The difficulty with this site on the CENTRORADIALIS-like protein of Arabidopsis thaliana is how polar it is. Aspartates, glutamates and arginines sit close together on helices and loops, so a binder has to replace the water it displaces from them without pushing like charges together. The binder here is a 113-residue nanobody, numbered sequentially rather than by an antibody scheme. Every structure and binding outcome below is a computational prediction, not a measurement.

Target: MARISSDPLMVGRVIGDVVDNCLQAVKMTVTYNSDKQVYNGHELFPSVVTYKPKVEVHGGDMRSFFTLVMTDPDVPGPSDPYLREHLHWIVTDIPGTTDVSFGKEIIGYEMPRPNIGIHRFVYLLFKQTRRGSVVSVPSYRDQFNTREFAHENDLGLPVAAVFFNCQRETAARRR

Starting nanobody: QVQLVESGGGLVQPGRSLRLSCAASGYTLSNAYNAWYRQAPGKQRELVASITRKGKAKYADSVKGRFTISRDNGKNTVYLQMNSLKPEDTAVYYCNVNGYRYWGQGTQVTVSS

A model of the two together, with the target as the first chain:
Amino acid sequence: MARISSDPLMVGRVIGDVVDNCLQAVKMTVTYNSDKQVYNGHELFPSVVTYKPKVEVHGGDMRSFFTLVMTDPDVPGPSDPYLREHLHWIVTDIPGTTDVSFGKEIIGYEMPRPNIGIHRFVYLLFKQTRRGSVVSVPSYRDQFNTREFAHENDLGLPVAAVFFNCQRETAARRR
Amino acid sequence: QVQLVESGGGLVQPGRSLRLSCAASGYTLSNAYNAWYRQAPGKQRELVASITRKGKAKYADSVKGRFTISRDNGKNTVYLQMNSLKPEDTAVYYCNVNGYRYWGQGTQVTVSS
Repeated sequence: MARISSDPLMVGRVIGDVVDNCLQAVKMTVTYNSDKQVYNGHELFPSVVTYKPKVEVHGGDMRSFFTLVMTDPDVPGPSDPYLREHLHWIVTDIPGTTDVSFGKEIIGYEMPRPNIGIHRFVYLLFKQTRRGSVVSVPSYRDQFNTREFAHENDLGLPVAAVFFNCQRETAARRR
Repeated sequence: QVQLVESGGGLVQPGRSLRLSCAASGYTLSNAYNAWYRQAPGKQRELVASITRKGKAKYADSVKGRFTISRDNGKNTVYLQMNSLKPEDTAVYYCNVNGYRYWGQGTQVTVSS
């Protein structure tokens, strides 16, 4: 009498391809252009995601600090992602109950520009052990490994995650 | 071609030790995040231990203090030293690169009196 999983992070293989699990202990909302909230597995055009979104942390308290990671596991394309992962954004020291603008941006937002197939763009939120605890930062965006980054900085499993799908704008509009 | 070969599993009594080895060919293990996972019958695969490119090791709570992951770059081999084995450590143990990409075939560890 096994239940069928409906967890979109499992169905979308974010759990597996990027992280081993998600604790889902905190609610995170990602909103582009003031009105386009990211929902798991929904498709957004590159033109919608050109500029950094508002990312709100609904939970924790002001003494808790969080790290946001945005990554693309589907590089150069989803059928043979031999360059997995491409790092798009890291913001650290985000206080609980606040948003990304209160954090420290250590890797700037880079807009999605997928060329081959439909890519997942994954937002992950980690709880830090303390303010300023993320000290091991990547030098490059290519072949980034989320598991290793979390390991090096004692971040554990993500406490929230959401992803959207995105493909080249001309291909998306023909459909 | 990348190949990962686990060895060192077997049947042992509780309280004994085993050392698992994962030898790689076609890939340099020090260039990647290396991990040991295990899967017991009827359970999901779980992370047991991992070691970063910089050599930082991490362990599941259930094995912390009993298991040690290490890497010998000269032999292109990752090890899992398993001390004070318990029946609940019984599983197939898998070597892994980067958490998703290259997997070994697994080696059975059975802890039973």

At the start, the binder's CDR2 lies against the target's helical E148, H151 and E152, with CDR1's Y33 alongside. CDR3 reaches the target's Y82, R84, N145 and R147, and framework Y37 hydrogen-bonds to target D20.

For the K58L variant, predicted binding to the target improves. This CDR2 residue rests against target H151 and hydrogen-bonds to it through the backbone, whether it is lysine or leucine. The contacts therefore don't explain the gain, though a neutral side chain may be easier to hold beside the histidine than a positive one. K58L is carried forward.

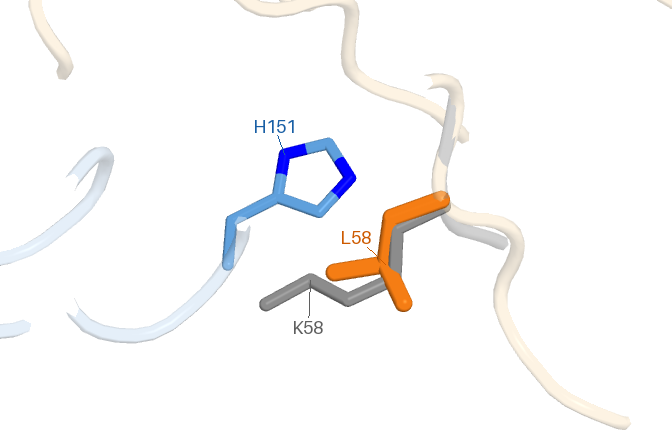
K58L beside target H151, with the old side chain in gray, the new one in orange and the target in blue. Dashes in these pictures mark polar contacts in a single prediction; only those that persist from model to model count as bonds in the text.

If A57T/L58K is engineered into this binder, the target is expected to find it a looser partner. Threonine makes a backbone hydrogen bond to target H151, which alanine only grazed, while the restored lysine still touches H151 but loses its own backbone bond. The result is consistent with lysine suiting position 58 less well, and the pair is dropped.

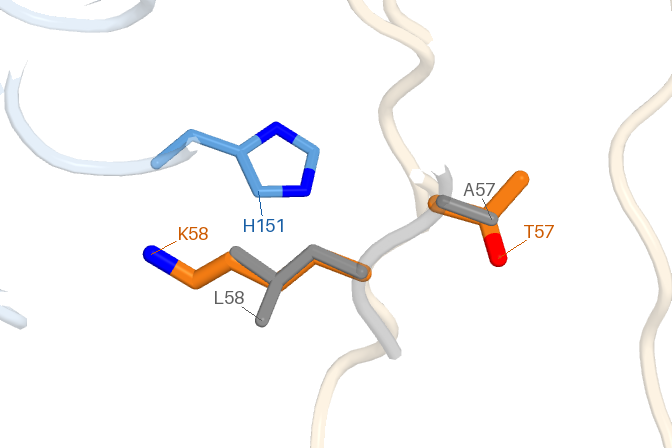
A57T/L58K next to target H151.

With G99S/R101P, the binder is predicted to bind the target more tightly. In CDR3, G99 offered only a backbone hydrogen bond to target R147, whereas serine bonds to N145 and R147 and, through its backbone, to R84. R101 merely brushed target Y82, while proline sits against P81 and may also stiffen the loop.

Elsewhere, binder Y37 gains a bond to R147, and R53 and K56 gain bonds to the target backbone, while Y33 and S50 let go of H151. This variant cannot apportion credit between its substitutions, and both join the best design so far.

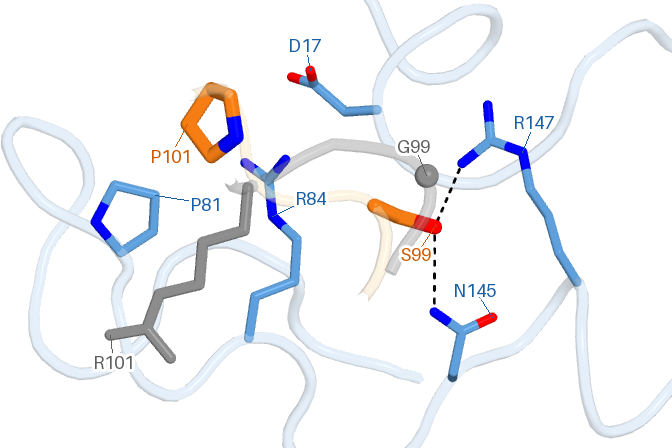
G99S/R101P with target D17, P81, R84, N145 and R147, the old binder laid onto the new pose.

For the A57T/P101N variant, modelled binding deteriorates sharply. Position 57 bonds to target H151 through its backbone with either side chain, but asparagine at 101 gives up the P81 contact and finds no lasting replacement. Binder S99 also loses its bond to R84. Losing proline is the likelier cause, and neither substitution is kept.

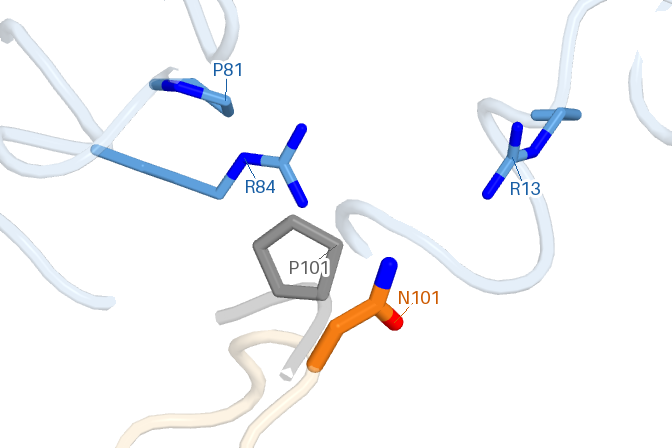
P101N with target R13, P81 and R84.

If Y33R/T52G is engineered in, the target is predicted to find the binder a far looser partner. Arginine at CDR1 position 33 covers the same target residues as tyrosine (N145, R147 and E148) but brings a positive charge close to R147. In CDR2, T52 nestled against E148, H151 and E152 and hydrogen-bonded to E152, whereas glycine hardly reaches E148. Neighboring binder K54 loses its hold on S136 and E152 too. Repulsion and lost packing are both plausible causes, and the pair is discarded.

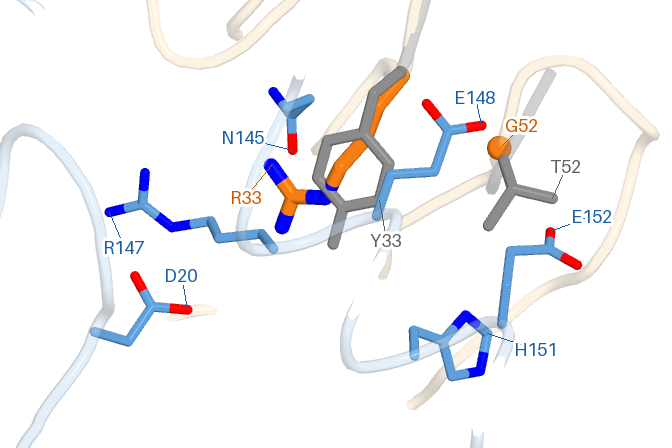
Y33R/T52G among target D20, N145, R147, E148, H151 and E152.

With A57T/S99G, the binder is expected to bind much less tightly. Threonine again keeps the backbone bond to target H151, but glycine reduces serine's hydrogen bonds with R84, N145 and R147 to glancing contacts. That suggests a small hydroxyl side chain suits this polar spot, although A57T could contribute to the loss. A57 and S99 stay.

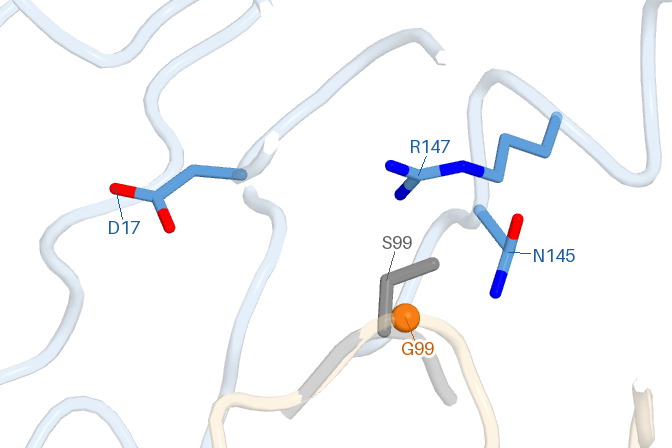
S99G with target D17, N145 and R147.

For the N31K/Y102W variant, predicted binding improves. CDR1 position 31 makes no lasting target contact as either residue. In CDR3, Y102 hydrogen-bonded to target D80, whereas tryptophan lies against P81 and Y82, and a broad indole is a natural partner for proline and tyrosine rings. That makes Y102W the more visible explanation, but it isn't tested alone. Both substitutions enter the best design so far.

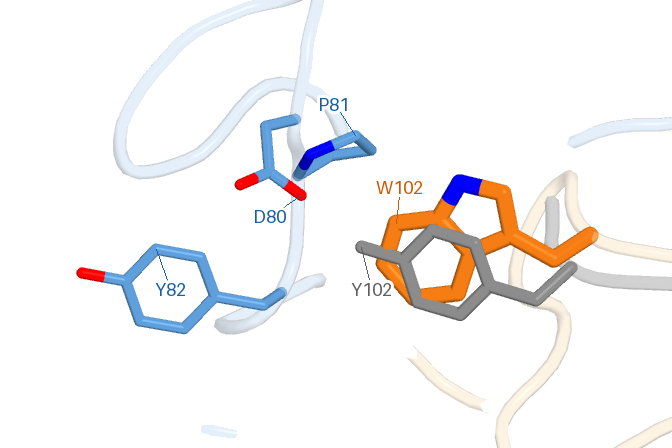
Y102W beside target D80, P81 and Y82.

If Y27R is engineered in, the target is expected to find the binder an essentially unchanged partner. The CDR1 tyrosine's hydrogen bond to target Q143 disappears, and arginine only skims Y82. That bond seems to be worth little, but with nothing gained, Y27 stays.

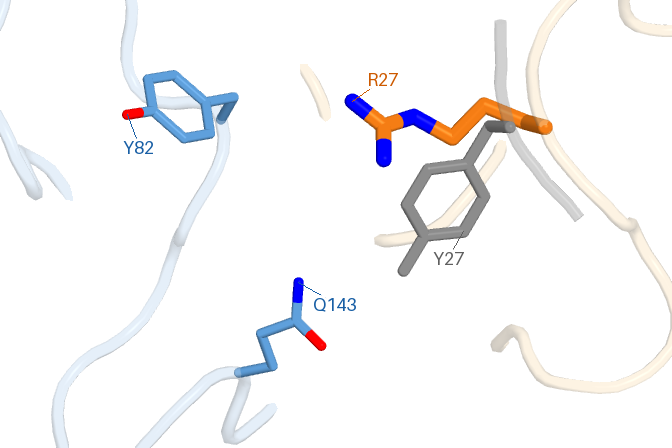
Y27R near target Y82 and Q143.

With T52N/P101W, the binder is predicted to bind far less tightly. The variant cannot be placed reliably on the target, so there are no new contacts to read. It replaces both the threonine fitted against the target helix and the proline resting on P81, and either change could be responsible. Neither is kept.

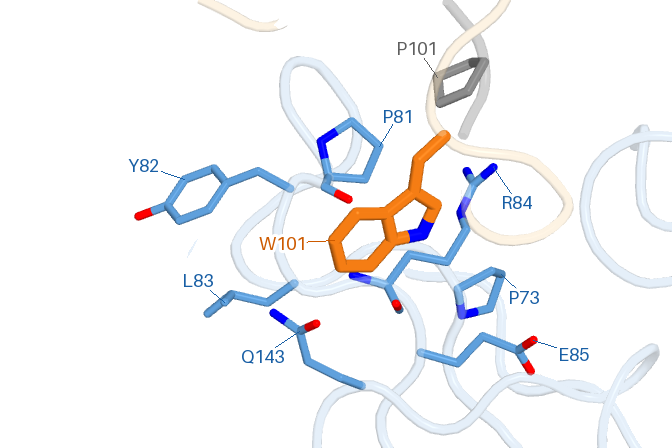
P101W with target P73, P81, Y82, L83, R84, E85 and Q143, the variant laid onto the earlier design's pose.

For the L58N/P101A variant, computed binding deteriorates badly. Asparagine still leans on target H151 but loses the backbone bond, while alanine no longer holds P81. Binder Y100 picks up a P81 contact, yet W102 comes away from P81 and Y82, and N98 loses its bond to N145. The disruption is concentrated in CDR3, which points toward P101A. The pair is dropped.

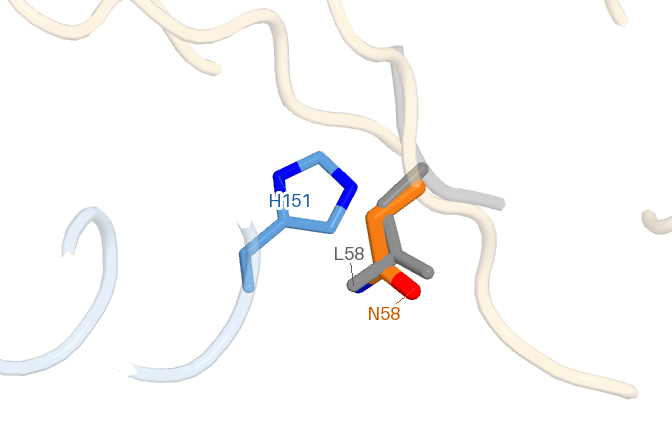
L58N against target H151.

If A57T/L58N is engineered in, the target is predicted to find the binder much the same partner. Threonine makes no lasting contact, and asparagine again touches target H151 without the backbone bond. So position 58 apparently needs neither that bond nor a hydrophobic side chain. Since this pair is tolerated, the earlier large losses involving A57T or L58N probably came from the accompanying substitutions at 99 and 101. The best design so far is unchanged.

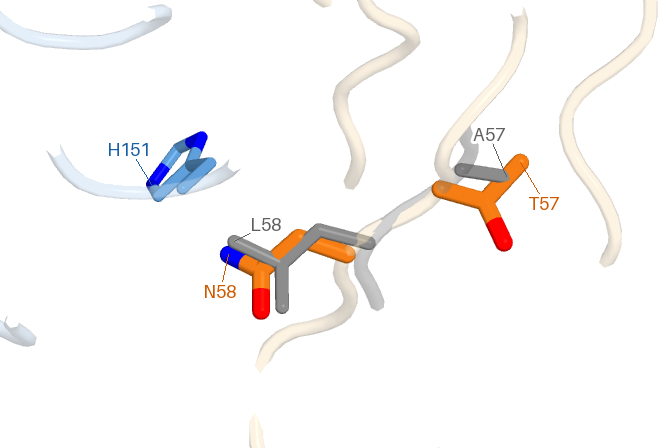
A57T/L58N beside target H151.

With A57L, the binder is modelled as binding less tightly. Leucine makes a backbone hydrogen bond to target H151 where alanine only grazed it, but binder K56 loses its bond to the H151 backbone, Y100 leaves R84 and W102 leaves Y82. The extra bulk may shift how the whole binder sits, at a cost that the new bond doesn't cover. Alanine stays.

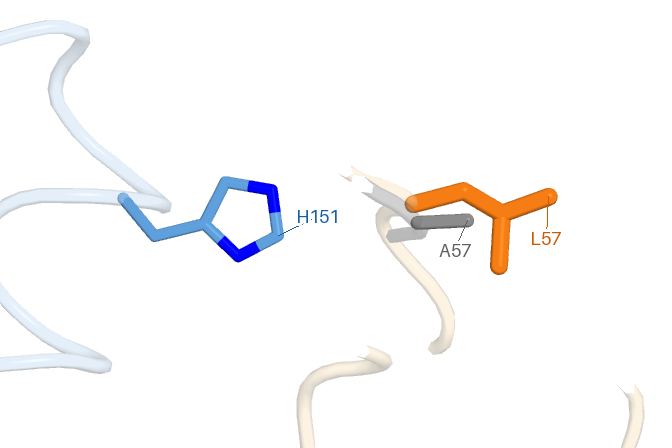
A57L next to target H151.

For the P101E variant, predicted binding deteriorates sharply. Glutamate forms a salt bridge with target R84, but it also approaches the negative D17 and gives up the P81 contact. Binder Y37, N98 and S99 lose hydrogen bonds to R147, N145 and R84, respectively. The salt bridge apparently cannot make up for the proline, and the substitution is rejected.

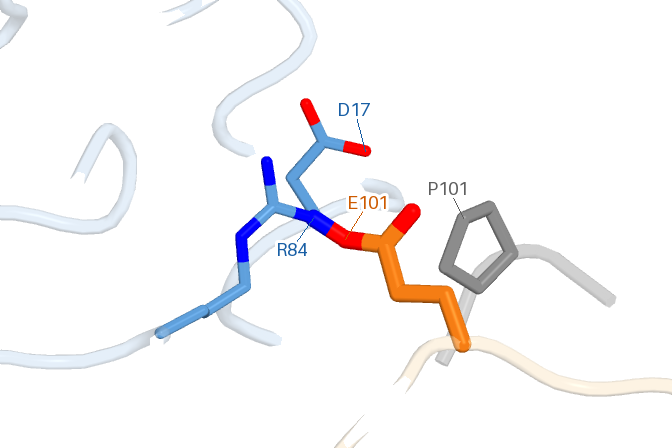
P101E with target D17 and R84, the old binder laid onto the new pose.

If P101G is engineered in, the target is expected to find the binder a much looser partner. Glycine makes no lasting contact, and although binder Y100 again reaches P81, Y37, K56 and S99 lose hydrogen bonds. With no added charge or bulk to blame, the proline itself seems to matter, probably by both meeting P81 and holding CDR3 in shape. P101 stays.

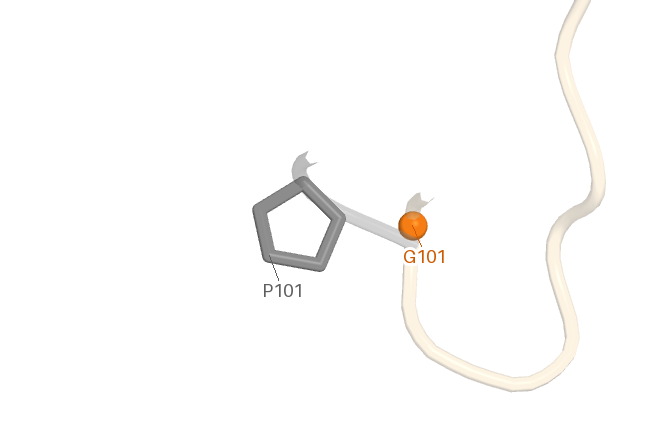
P101G with the old binder laid onto the new pose and no target residue close enough to be drawn.

With Y27F/R53G, the binder is predicted to bind less tightly. Phenylalanine lacks the hydroxyl that bonded to target Q143. Glycine in CDR2 keeps the backbone bond to E148 but loses arginine's salt bridge and packing there, along with its bond to the Q143 backbone. Because Y27R gave up its Q143 bond at no evident cost, R53G is the likelier cause. Neither is kept.

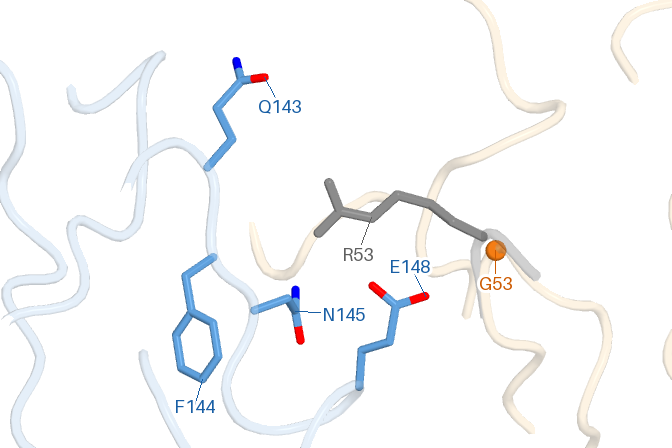
R53G with target Q143, F144, N145 and E148.

For the Y33D/K56P variant, modelled binding deteriorates severely. No dependable arrangement of the complex emerges, so the explanation rests on the old contacts. Aspartate would replace the ring covering target N145, R147 and E148 with a short acid near E148. Proline would remove K56's salt bridge to D154, disturb its contacts with H151 and E152, and constrain the CDR2 backbone. Either could do the damage, and both are discarded.

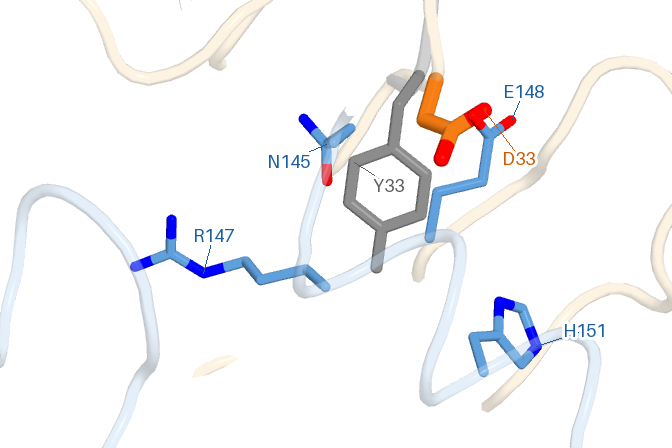
Y33D with target N145, R147, E148 and H151, the variant laid onto the earlier design's pose.

The best design overall carries N31K/K58L/G99S/R101P/Y102W. It is predicted to bind far better than the starting nanobody, with a confidently modelled interface.

Final nanobody: QVQLVESGGGLVQPGRSLRLSCAASGYTLSKAYNAWYRQAPGKQRELVASITRKGKALYADSVKGRFTISRDNGKNTVYLQMNSLKPEDTAVYYCNVNSYPWWGQGTQVTVSS

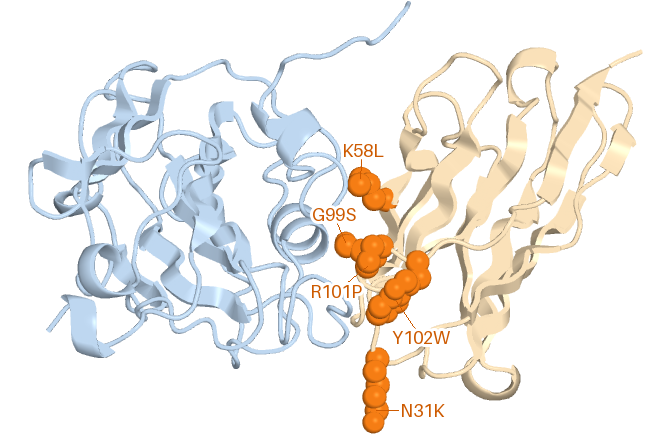
The whole final complex, with the target in pale blue, the binder in pale orange and the side chains that differ from the start as orange spheres.

At the target's P81 and Y82, the predictions favor rings: proline at binder position 101, the best-supported preference, and probably tryptophan at 102. Next door they favor serine at 99, hydrogen-bonding among target R84, N145 and R147. Along the target's acidic helix and D154, they favor keeping binder T52 for its close fit and hydrogen bond, R53 and K56 for their salt bridges, and the neutral ring of Y33 over R147 and E148, though those four were only changed in paired substitutions.

Beside target H151, the predictions favor a small residue at 57 and an uncharged one at 58, while position 27 is more forgiving. They argue against replacing P101, even to gain a salt bridge, and against extra bulk at 57. More tentatively, they disfavor charge at 33 and glycine at 52, 53 or 99.